# An antibody Fv against an ACT domain protein from Peptoniphilus

The target was an ACT domain-containing protein from Peptoniphilus, possibly one domain of a longer chain. Its binding site comprised a C-terminal tail, the short helix preceding it, several strands and part of a neighbouring helix.

Target sequence: MKAVINIVGKDKVGIVHKSTGLLVKYGINIVDINQTIIDGYFNMIMIVDISKMSGSFDDLIHDYGKLEREIEVKIKVMHEDIFNAMHII

Starting Fv: VH: QVQLQQSGPGLVKPSQTLSLTCGISGDSSSGSIDAWNWLRQSPSRGLEWLGRTFYYEEWKNDYAVSMKSRITINPDTSRNQFSLQLNSVTPEDTAVYYCARIRFSLGLFGYNPDSVWGRGTLVTVSS VL: QSVLTQPPSASGTPGQRVTISCSGSSSNIGKSDVNWYQQVPGKPPKLLIYYDSSRPSGVSDRFSGSKSGTSASLAISGLQSEDEADYYCEAWDIPTTDDVFGGGTKLTVL

A model of the two together, with the target as the first chain:
Amino acid sequence: MKAVINIVGKDKVGIVHKSTGLLVKYGINIVDINQTIIDGYFNMIMIVDISKMSGSFDDLIHDYGKLEREIEVKIKVMHEDIFNAMHII
Amino acid sequence: QVQLQQSGPGLVKPSQTLSLTCGISGDSSSGSIDAWNWLRQSPSRGLEWLGRTFYYEEWKNDYAVSMKSRITINPDTSRNQFSLQLNSVTPEDTAVYYCARIRFSLGLFGYNPDSVWGRGTLVTVSS
Amino acid sequence: QSVLTQPPSASGTPGQRVTISCSGSSSNIGKSDVNWYQQVPGKPPKLLIYYDSSRPSGVSDRFSGSKSGTSASLAISGLQSEDEADYYCEAWDIPTTDDVFGGGTKLTVL
């Protein structure tokens, strides 16, 4: 079971460290990570394996919501299947 | 049968704002998610995705990189409508504009999607 | 200059099998699912294939999709005159998170 974590915002020091630190808290491994910077804004997508995570997926969403407000970026956390389904039109 | 109803002006002057709405007859279903997309189609650029709005814990938007500075998509849940606003239009924005809804069940992991498109609205940008 | 590249046209005779290709990159088709749409003249696009190879309800099993590496293919077997339409591939592009379309392929049934 995989999830997608998408972070978009003004590029600043520590975004990758703080976002991956939450994954460590829940014992979540990164399957794939992609990062692009366009005009000083970055877009990062992490595909993560939540099959062995500690805690609940709702707790993970809540913690990323707090991080989103703390560092003033937009963060989306979804099951991979939900994220992929949204790209069907 | 679900149908999308598009409305908005067919002629817009350069530098003005293009505004369109898309409405639906309500048919909510527990355990499903709707995503509302706007697209456009022109002979020179073909079919382009412009952006979407959807509810997942809160209303969220995704916008095409090329449109981000000019586009706004808003839900109007009281009217079962979703709007598109595109600022500072030029003749290159002349196209047929479509709204489209994708509905999928959380329990099927996005299998058996229900896709429906509006019939399209031709918008001409010309002085 | 669509991000995904399709041949501008394809043709076949009734009963034949035709394929329509869609080429992208490792950052879109190579890592995301490909969807296909059929657009009959005068109508909006209609979802034909999703998740590379799955068919929505009501779509004939004459239509099939496949993907290999950074390319996808739509196959239409038992070609019929009503298959004359434009066909678009679509994937999402990881660096931008945009949904991106191919330029479309006009299929003519001879």

Residues are numbered sequentially along each chain, not by an antibody convention. All structures and changes in binding came from computational prediction rather than laboratory measurement. Each variant was built on, and compared with, the best design so far, called the incumbent.

## The rim of the tail-binding cleft

Heavy-chain S115E + light-chain T97L made predicted binding much weaker. S115 had hydrogen-bonded to the backbone of target I89, and T97 had rested against target I45. The variant had no reliable pose. A glutamate near the target's terminal carboxylate may have been repelled, although the two swaps could not be separated.

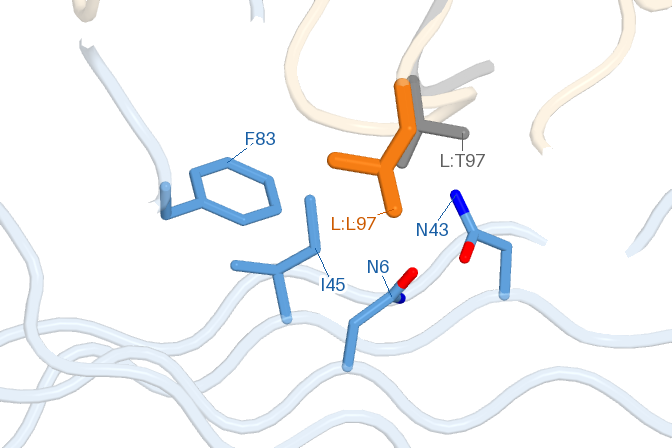
Light-chain T97L is overlaid on the earlier pose near target N43, I45 and F83, with the old side chain gray, the new one orange and target residues blue. Dashes in these pictures mark polar contacts in a single prediction; only those that persist from model to model count as bonds in the text.

With heavy-chain F54S + light-chain P95Y, predicted binding was weaker. F54 had covered target M78 and M86, whereas serine reached only M86. P95 had packed against target T36 and made a backbone hydrogen bond to N43, but tyrosine merely grazed N34. Heavy-chain F104 also traded target I82 and M86 for I88, and heavy-chain W49 lost I89, suggesting a wider shift in fit.

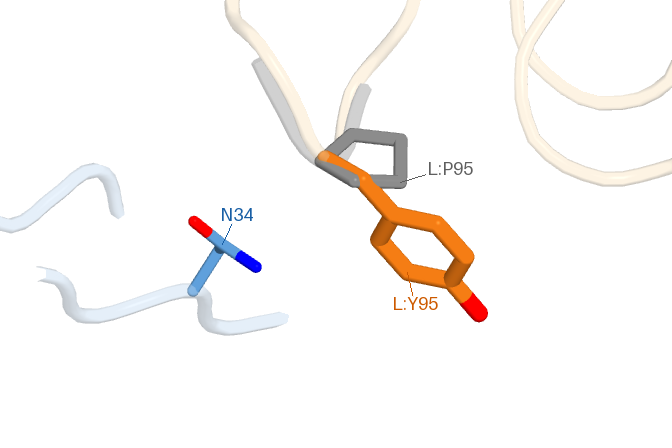
Light-chain P95Y is shown beside target N34, with the old binder overlaid on the new pose.

## Around the C-terminal helix

Heavy-chain F109G + light-chain W92F was expected to reduce affinity sharply. F109 had lain against target D81, and W92 against target I45, F83 and H87. Glycine removed one ring and loosened the CDR-H3 backbone, while phenylalanine shrank the other ring. No dependable pose emerged to show which mattered.

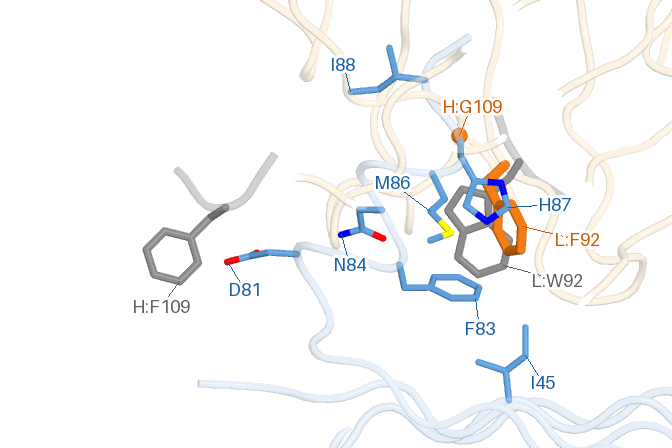
Light-chain W92F and heavy-chain F109G are overlaid on the earlier pose near target I45, D81, F83 and H87.

Predicted binding was also far weaker for heavy-chain Y56S + I102L. Y56 had spanned target M78 and I82, a hydrophobic surface that serine would be too small to cover. I102 had touched target I88, and leucine offered the same bulk with different branching. The complex could not be placed with confidence.

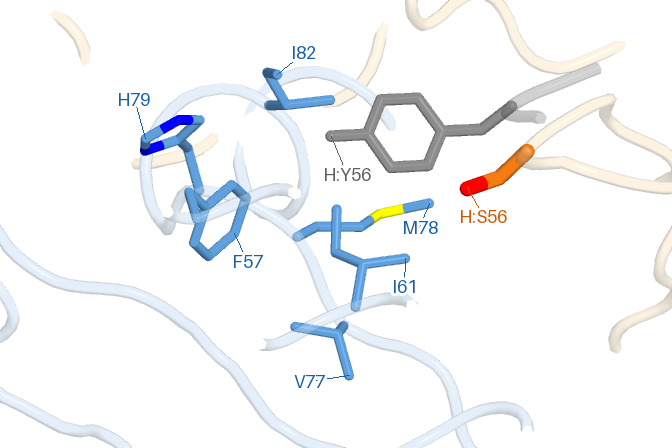
Heavy-chain Y56S is overlaid on the earlier pose beside target M78, H79 and I82.

Heavy-chain F104A + light-chain D99W gave much weaker predicted binding and no trustworthy pose. F104 had packed against target I82, A85 and M86, while D99 had hydrogen-bonded to target H87 and touched I89. Alanine may have left a hollow over the helix, and tryptophan may have crowded the tail while removing a polar partner for the histidine.

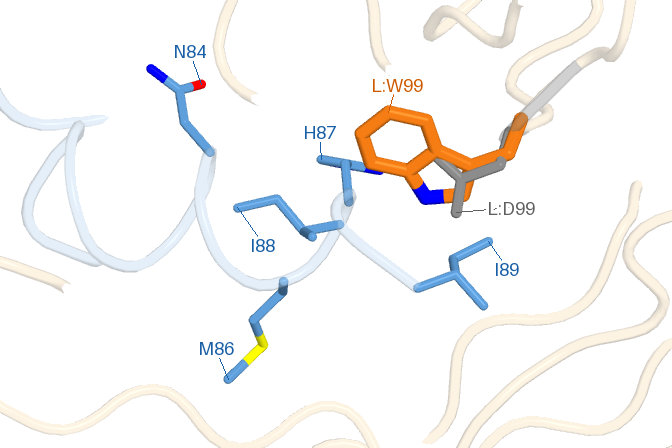
Light-chain D99W is overlaid on the earlier pose near target H87, I88 and I89.

A large loss of affinity was expected from heavy-chain R52I + light-chain T97S. R52 had donated a hydrogen bond to the backbone of target M86, which an isoleucine side chain cannot do. Serine lacked the methyl group with which T97 may have met target I45. With the pose unresolved, either loss remained a plausible cause.

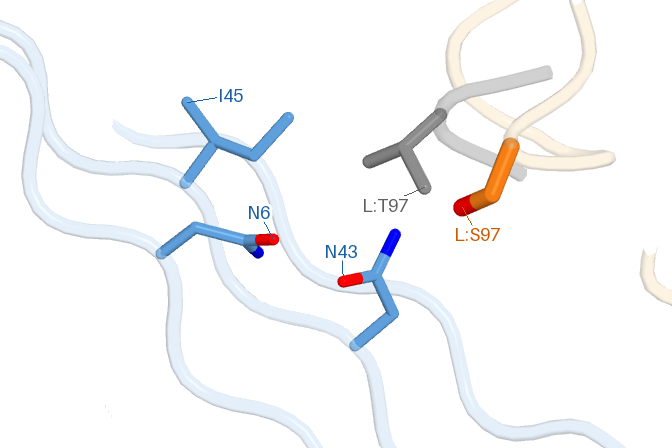
Light-chain T97S is overlaid on the earlier pose near target N6, N43 and I45.

For heavy-chain F104H + F109Y, predicted binding was far weaker. Both swaps put more polar rings in place of phenylalanines, the first over target I82, A85 and M86 and the second against target D81. Burying polar atoms without partners can be costly, but no reliable structure was available to support that explanation.

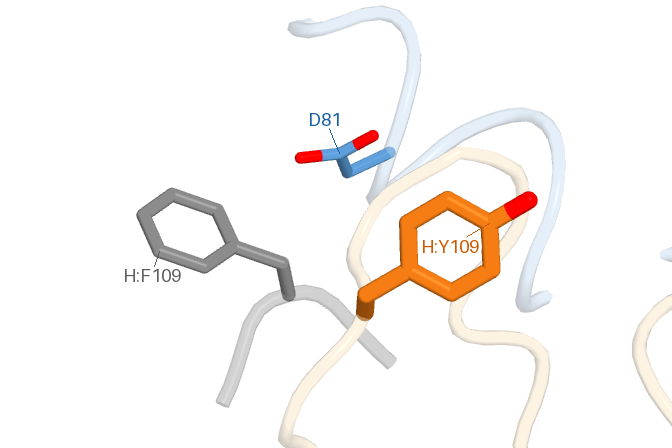
Heavy-chain F109Y is overlaid on the earlier pose beside target D81.

## The CDR-H2 edge

Heavy-chain E57D + K60F made predicted binding stronger. E57 had packed against target I61 while sitting near the like charge of target D58; the shorter aspartate only brushed I61 and no longer approached D58. F60 lay against target K76 as the lysine had, but without a positive charge. Relief of repulsion at either position could have explained the gain. This variant became the incumbent.

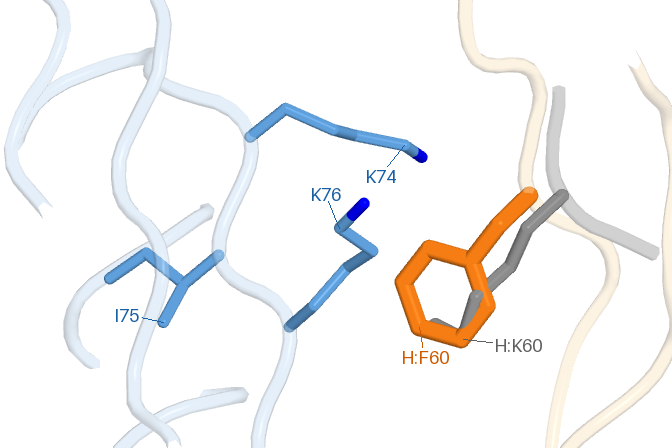
Heavy-chain K60F is shown beside target K74, I75 and K76.

## The heavy-chain loops over the helix and tail

Heavy-chain I102W + F104Y was expected to reduce affinity greatly. I102 had sat against target I88, and F104 against target I82, A85 and M86. Both replacements were larger, especially the tryptophan, and may have crowded the junction of helix and tail. The variant had no convincing pose.

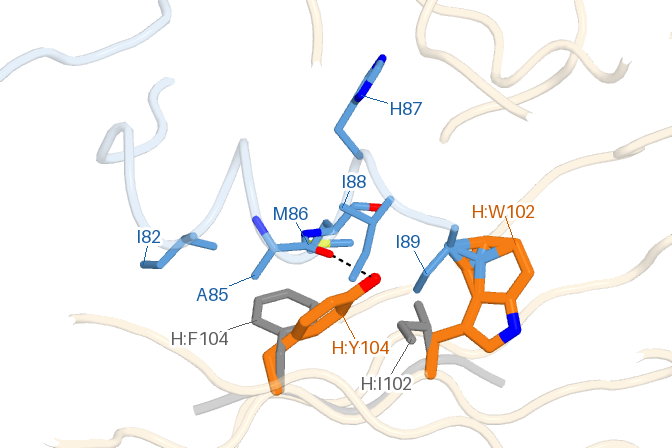
Heavy-chain F104Y and I102W are shown near target I82, A85, M86 and I88.

Much weaker binding was predicted for heavy-chain Y56R + A100L. Arginine only skimmed target M78 and I82, which the tyrosine ring had covered. Leucine packed against target I89, barely reached by alanine, but heavy-chain N37 lost its contact with I89 and heavy-chain S115 its hydrogen bond. New contacts from heavy-chain F104 to target I88 and Y111 to I82 did not compensate. The added bulk may have displaced the tail.

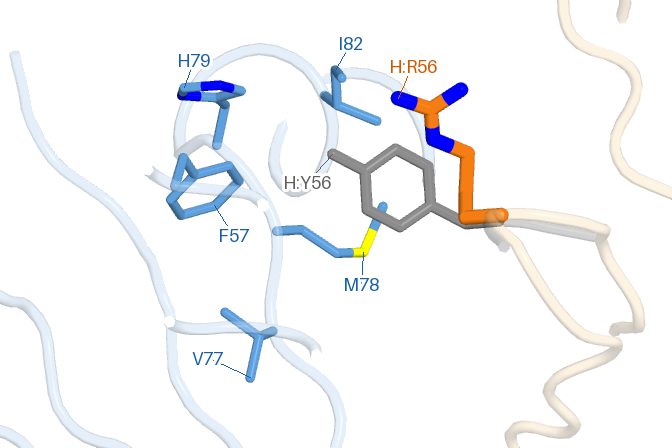
Heavy-chain Y56R is shown near target M78, H79 and I82.

Heavy-chain F54Y + D114G left predicted binding about the same. In the incumbent, F54 packed against target K76, M78 and M86. Tyrosine kept both methionines and hydrogen-bonded to K76, with no evident net benefit. Position 114 had no steady target contact before or after.

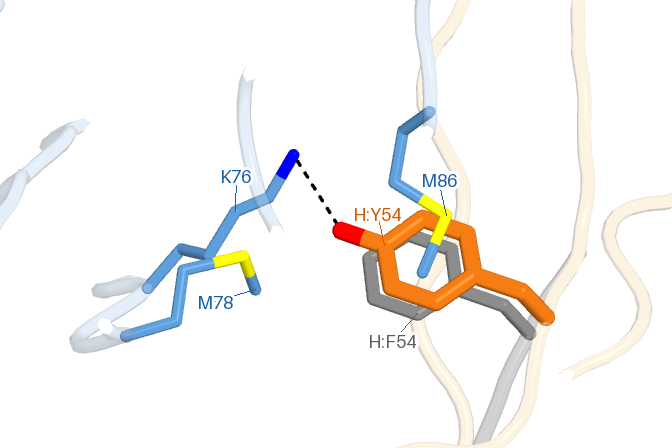
Heavy-chain F54Y is shown with target K76, M78 and M86.

Little change in affinity was expected from heavy-chain F104Y + Y111K. Y104 kept target I82 and A85, lost M86 and gained a hydrogen bond to the I82 backbone. Neither residue at 111 engaged the target consistently. Since tyrosine was accommodated here, I102W was the likelier problem in the earlier pairing with F104Y.

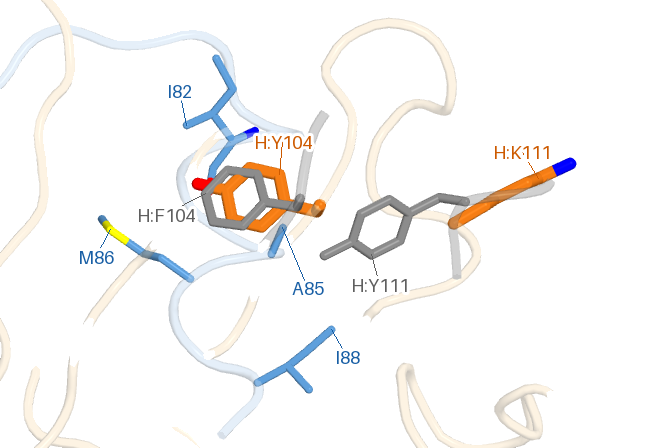
Heavy-chain F104Y and Y111K are shown near target I82, A85, M86 and I88.

With heavy-chain I102R + light-chain W92F, predicted binding was far weaker and the pose uncertain. Arginine brought a long, charged side chain to the place where I102 had met hydrophobic target I88. W92F again reduced the ring facing target I45, F83 and H87. Every change at 102 had now accompanied a large loss, though never as a lone swap.

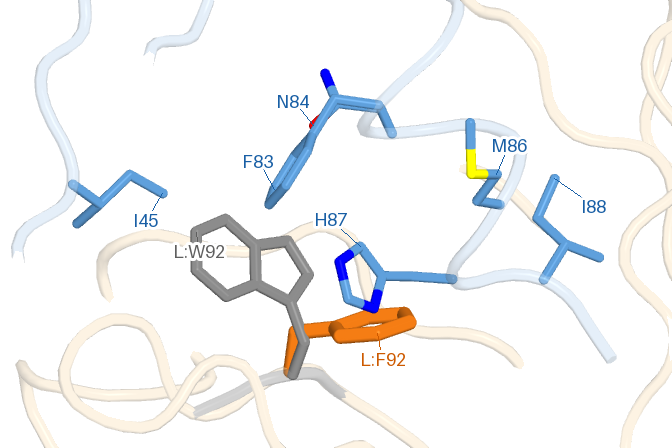
Light-chain W92F is overlaid on the earlier pose near target I45, F83 and H87.

Heavy-chain F54L + F104L was expected to leave affinity essentially unchanged. Of the phenylalanines' target contacts, L54 kept only M86 and L104 only A85, and light-chain N35 lost its hydrogen bond to the H87 backbone. Neighbours appeared to fill in: heavy-chain F60 reached target M78, and heavy-chain Y111 reached D81 and I82. Neither position seemed to require a ring.

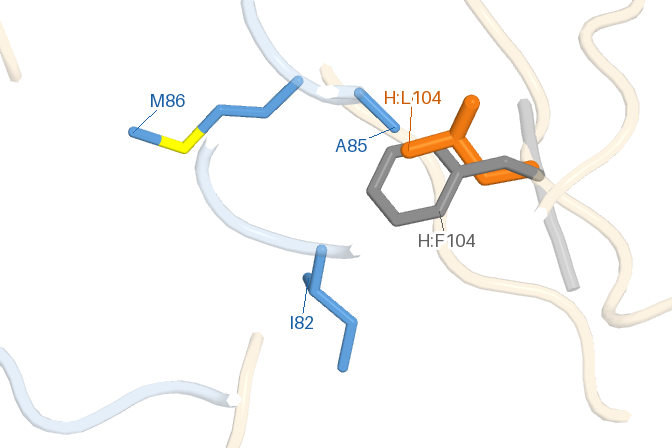
Heavy-chain F104L is shown with target I82, A85 and M86.

Predicted binding held roughly level with heavy-chain F104Y + light-chain Y50H. This time Y104 retained target A85 and M86 but lost I82. H50 packed against target I88 as tyrosine had, suggesting that a smaller ring could serve there.

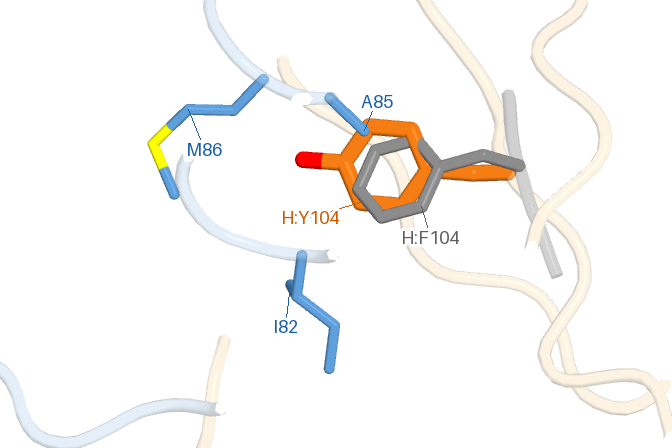
Heavy-chain F104Y is shown against target I82, A85 and M86.

Heavy-chain F104I + S115P was expected to enhance affinity. Isoleucine kept target A85 and M86 but not I82, and proline exchanged the serine's hydrogen bond to target I89 for packing against it. Heavy-chain Y111 gained target A85, while heavy-chain I102 lost I88. The contacts alone did not explain the improvement, although proline may have stiffened the base of CDR-H3. Both swaps passed into the new incumbent.

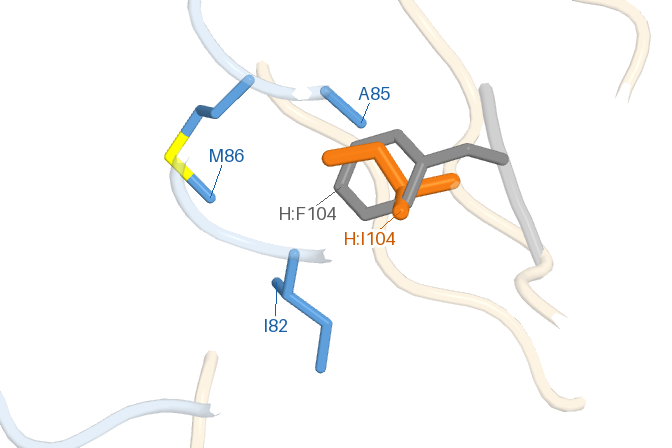
Heavy-chain F104I is shown with target I82, A85 and M86.

## The strands and flanking helix

For heavy-chain E58R + light-chain W92F, predicted binding was stronger. E58 had formed a salt bridge with target K74 but lay close to the like-charged target E68. Arginine instead paired with E68 and hydrogen-bonded to the I75 backbone. Heavy-chain Y56 gained a hydrogen bond to the target H79 backbone, and heavy-chain D57 settled against I61.

F92 retained target I45, F83 and H87, so the charge reversal was the likelier source of the gain, though it was not tested alone. The two earlier losses involving W92F now pointed more toward its partners, heavy-chain F109G and I102R. This variant became the incumbent.

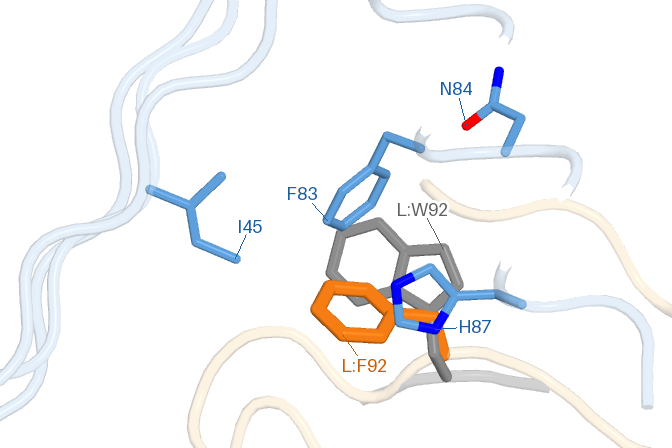
Light-chain W92F is shown with target I45, F83 and H87.

Heavy-chain Y111E + light-chain I94Y made no appreciable difference to predicted binding. Glutamate gave up the tyrosine's contact with target A85, while Y94 kept target N34 and added I45. Light-chain P95 moved its backbone hydrogen bond from target N43 to T36, light-chain T97 bonded to N43, and heavy-chain V65 met target I38. Gains and losses may have balanced, and the incumbent stayed.

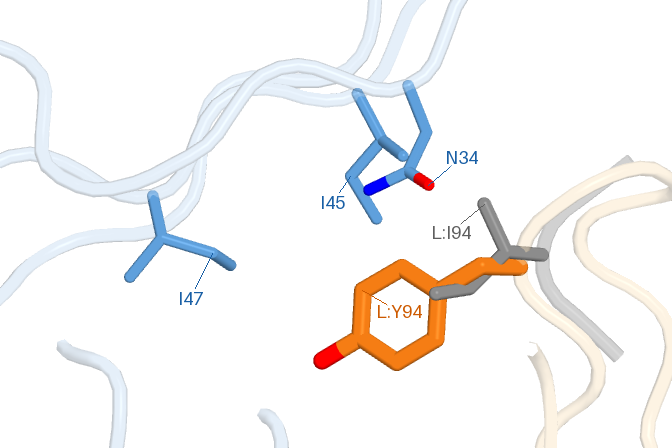
Light-chain I94Y is shown near target N34, I45 and I47.

## The interface as a whole

The best design carried heavy-chain E57D + E58R + K60F + F104I + S115P and light-chain W92F. Its interface was modelled with confidence, and its predicted binding was much stronger than that of the starting Fv.

Final Fv: VH: QVQLQQSGPGLVKPSQTLSLTCGISGDSSSGSIDAWNWLRQSPSRGLEWLGRTFYYDRWFNDYAVSMKSRITINPDTSRNQFSLQLNSVTPEDTAVYYCARIRISLGLFGYNPDPVWGRGTLVTVSS VL: QSVLTQPPSASGTPGQRVTISCSGSSSNIGKSDVNWYQQVPGKPPKLLIYYDSSRPSGVSDRFSGSKSGTSASLAISGLQSEDEADYYCEAFDIPTTDDVFGGGTKLTVL

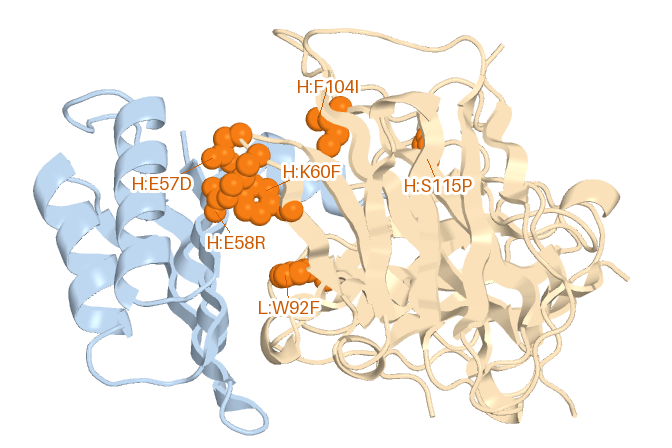
The whole final complex is shown with the target pale blue, the binder pale orange and side chains differing from the start as orange spheres.

The predictions favored a close-fitting, largely hydrophobic cleft for target I88 and I89. Heavy-chain L39, W49, P113, P115 and W117 lined it, together with light-chain L47, Y50 and F101. Light-chain N35, Y37 and Y51 supplied hydrogen bonds to the target backbone, and light-chain D99 bonded to H87.

Over target M78, I82, A85 and M86, they favored tyrosine at heavy-chain 56 and medium to large hydrophobic residues at heavy-chain 54 and 104, with isoleucine at 104 in the best design. Either phenylalanine or tryptophan at light-chain 92 could cover target I45, F83 and H87. At the edge, the preferred arrangement had arginine at heavy-chain 58 facing target E68, the shorter aspartate at 57 and an uncharged ring at 60 against target K76.

The changes to avoid appeared to be added bulk or charge around the tail, at heavy-chain 100, 102 and 115 or light-chain 99, and very small side chains over the hydrophobic patch. Heavy-chain R52, I102 and F109 and light-chain P95 and T97 seemed safest left alone. Because every swap was tested with a partner, these preferences for individual positions remained inferences.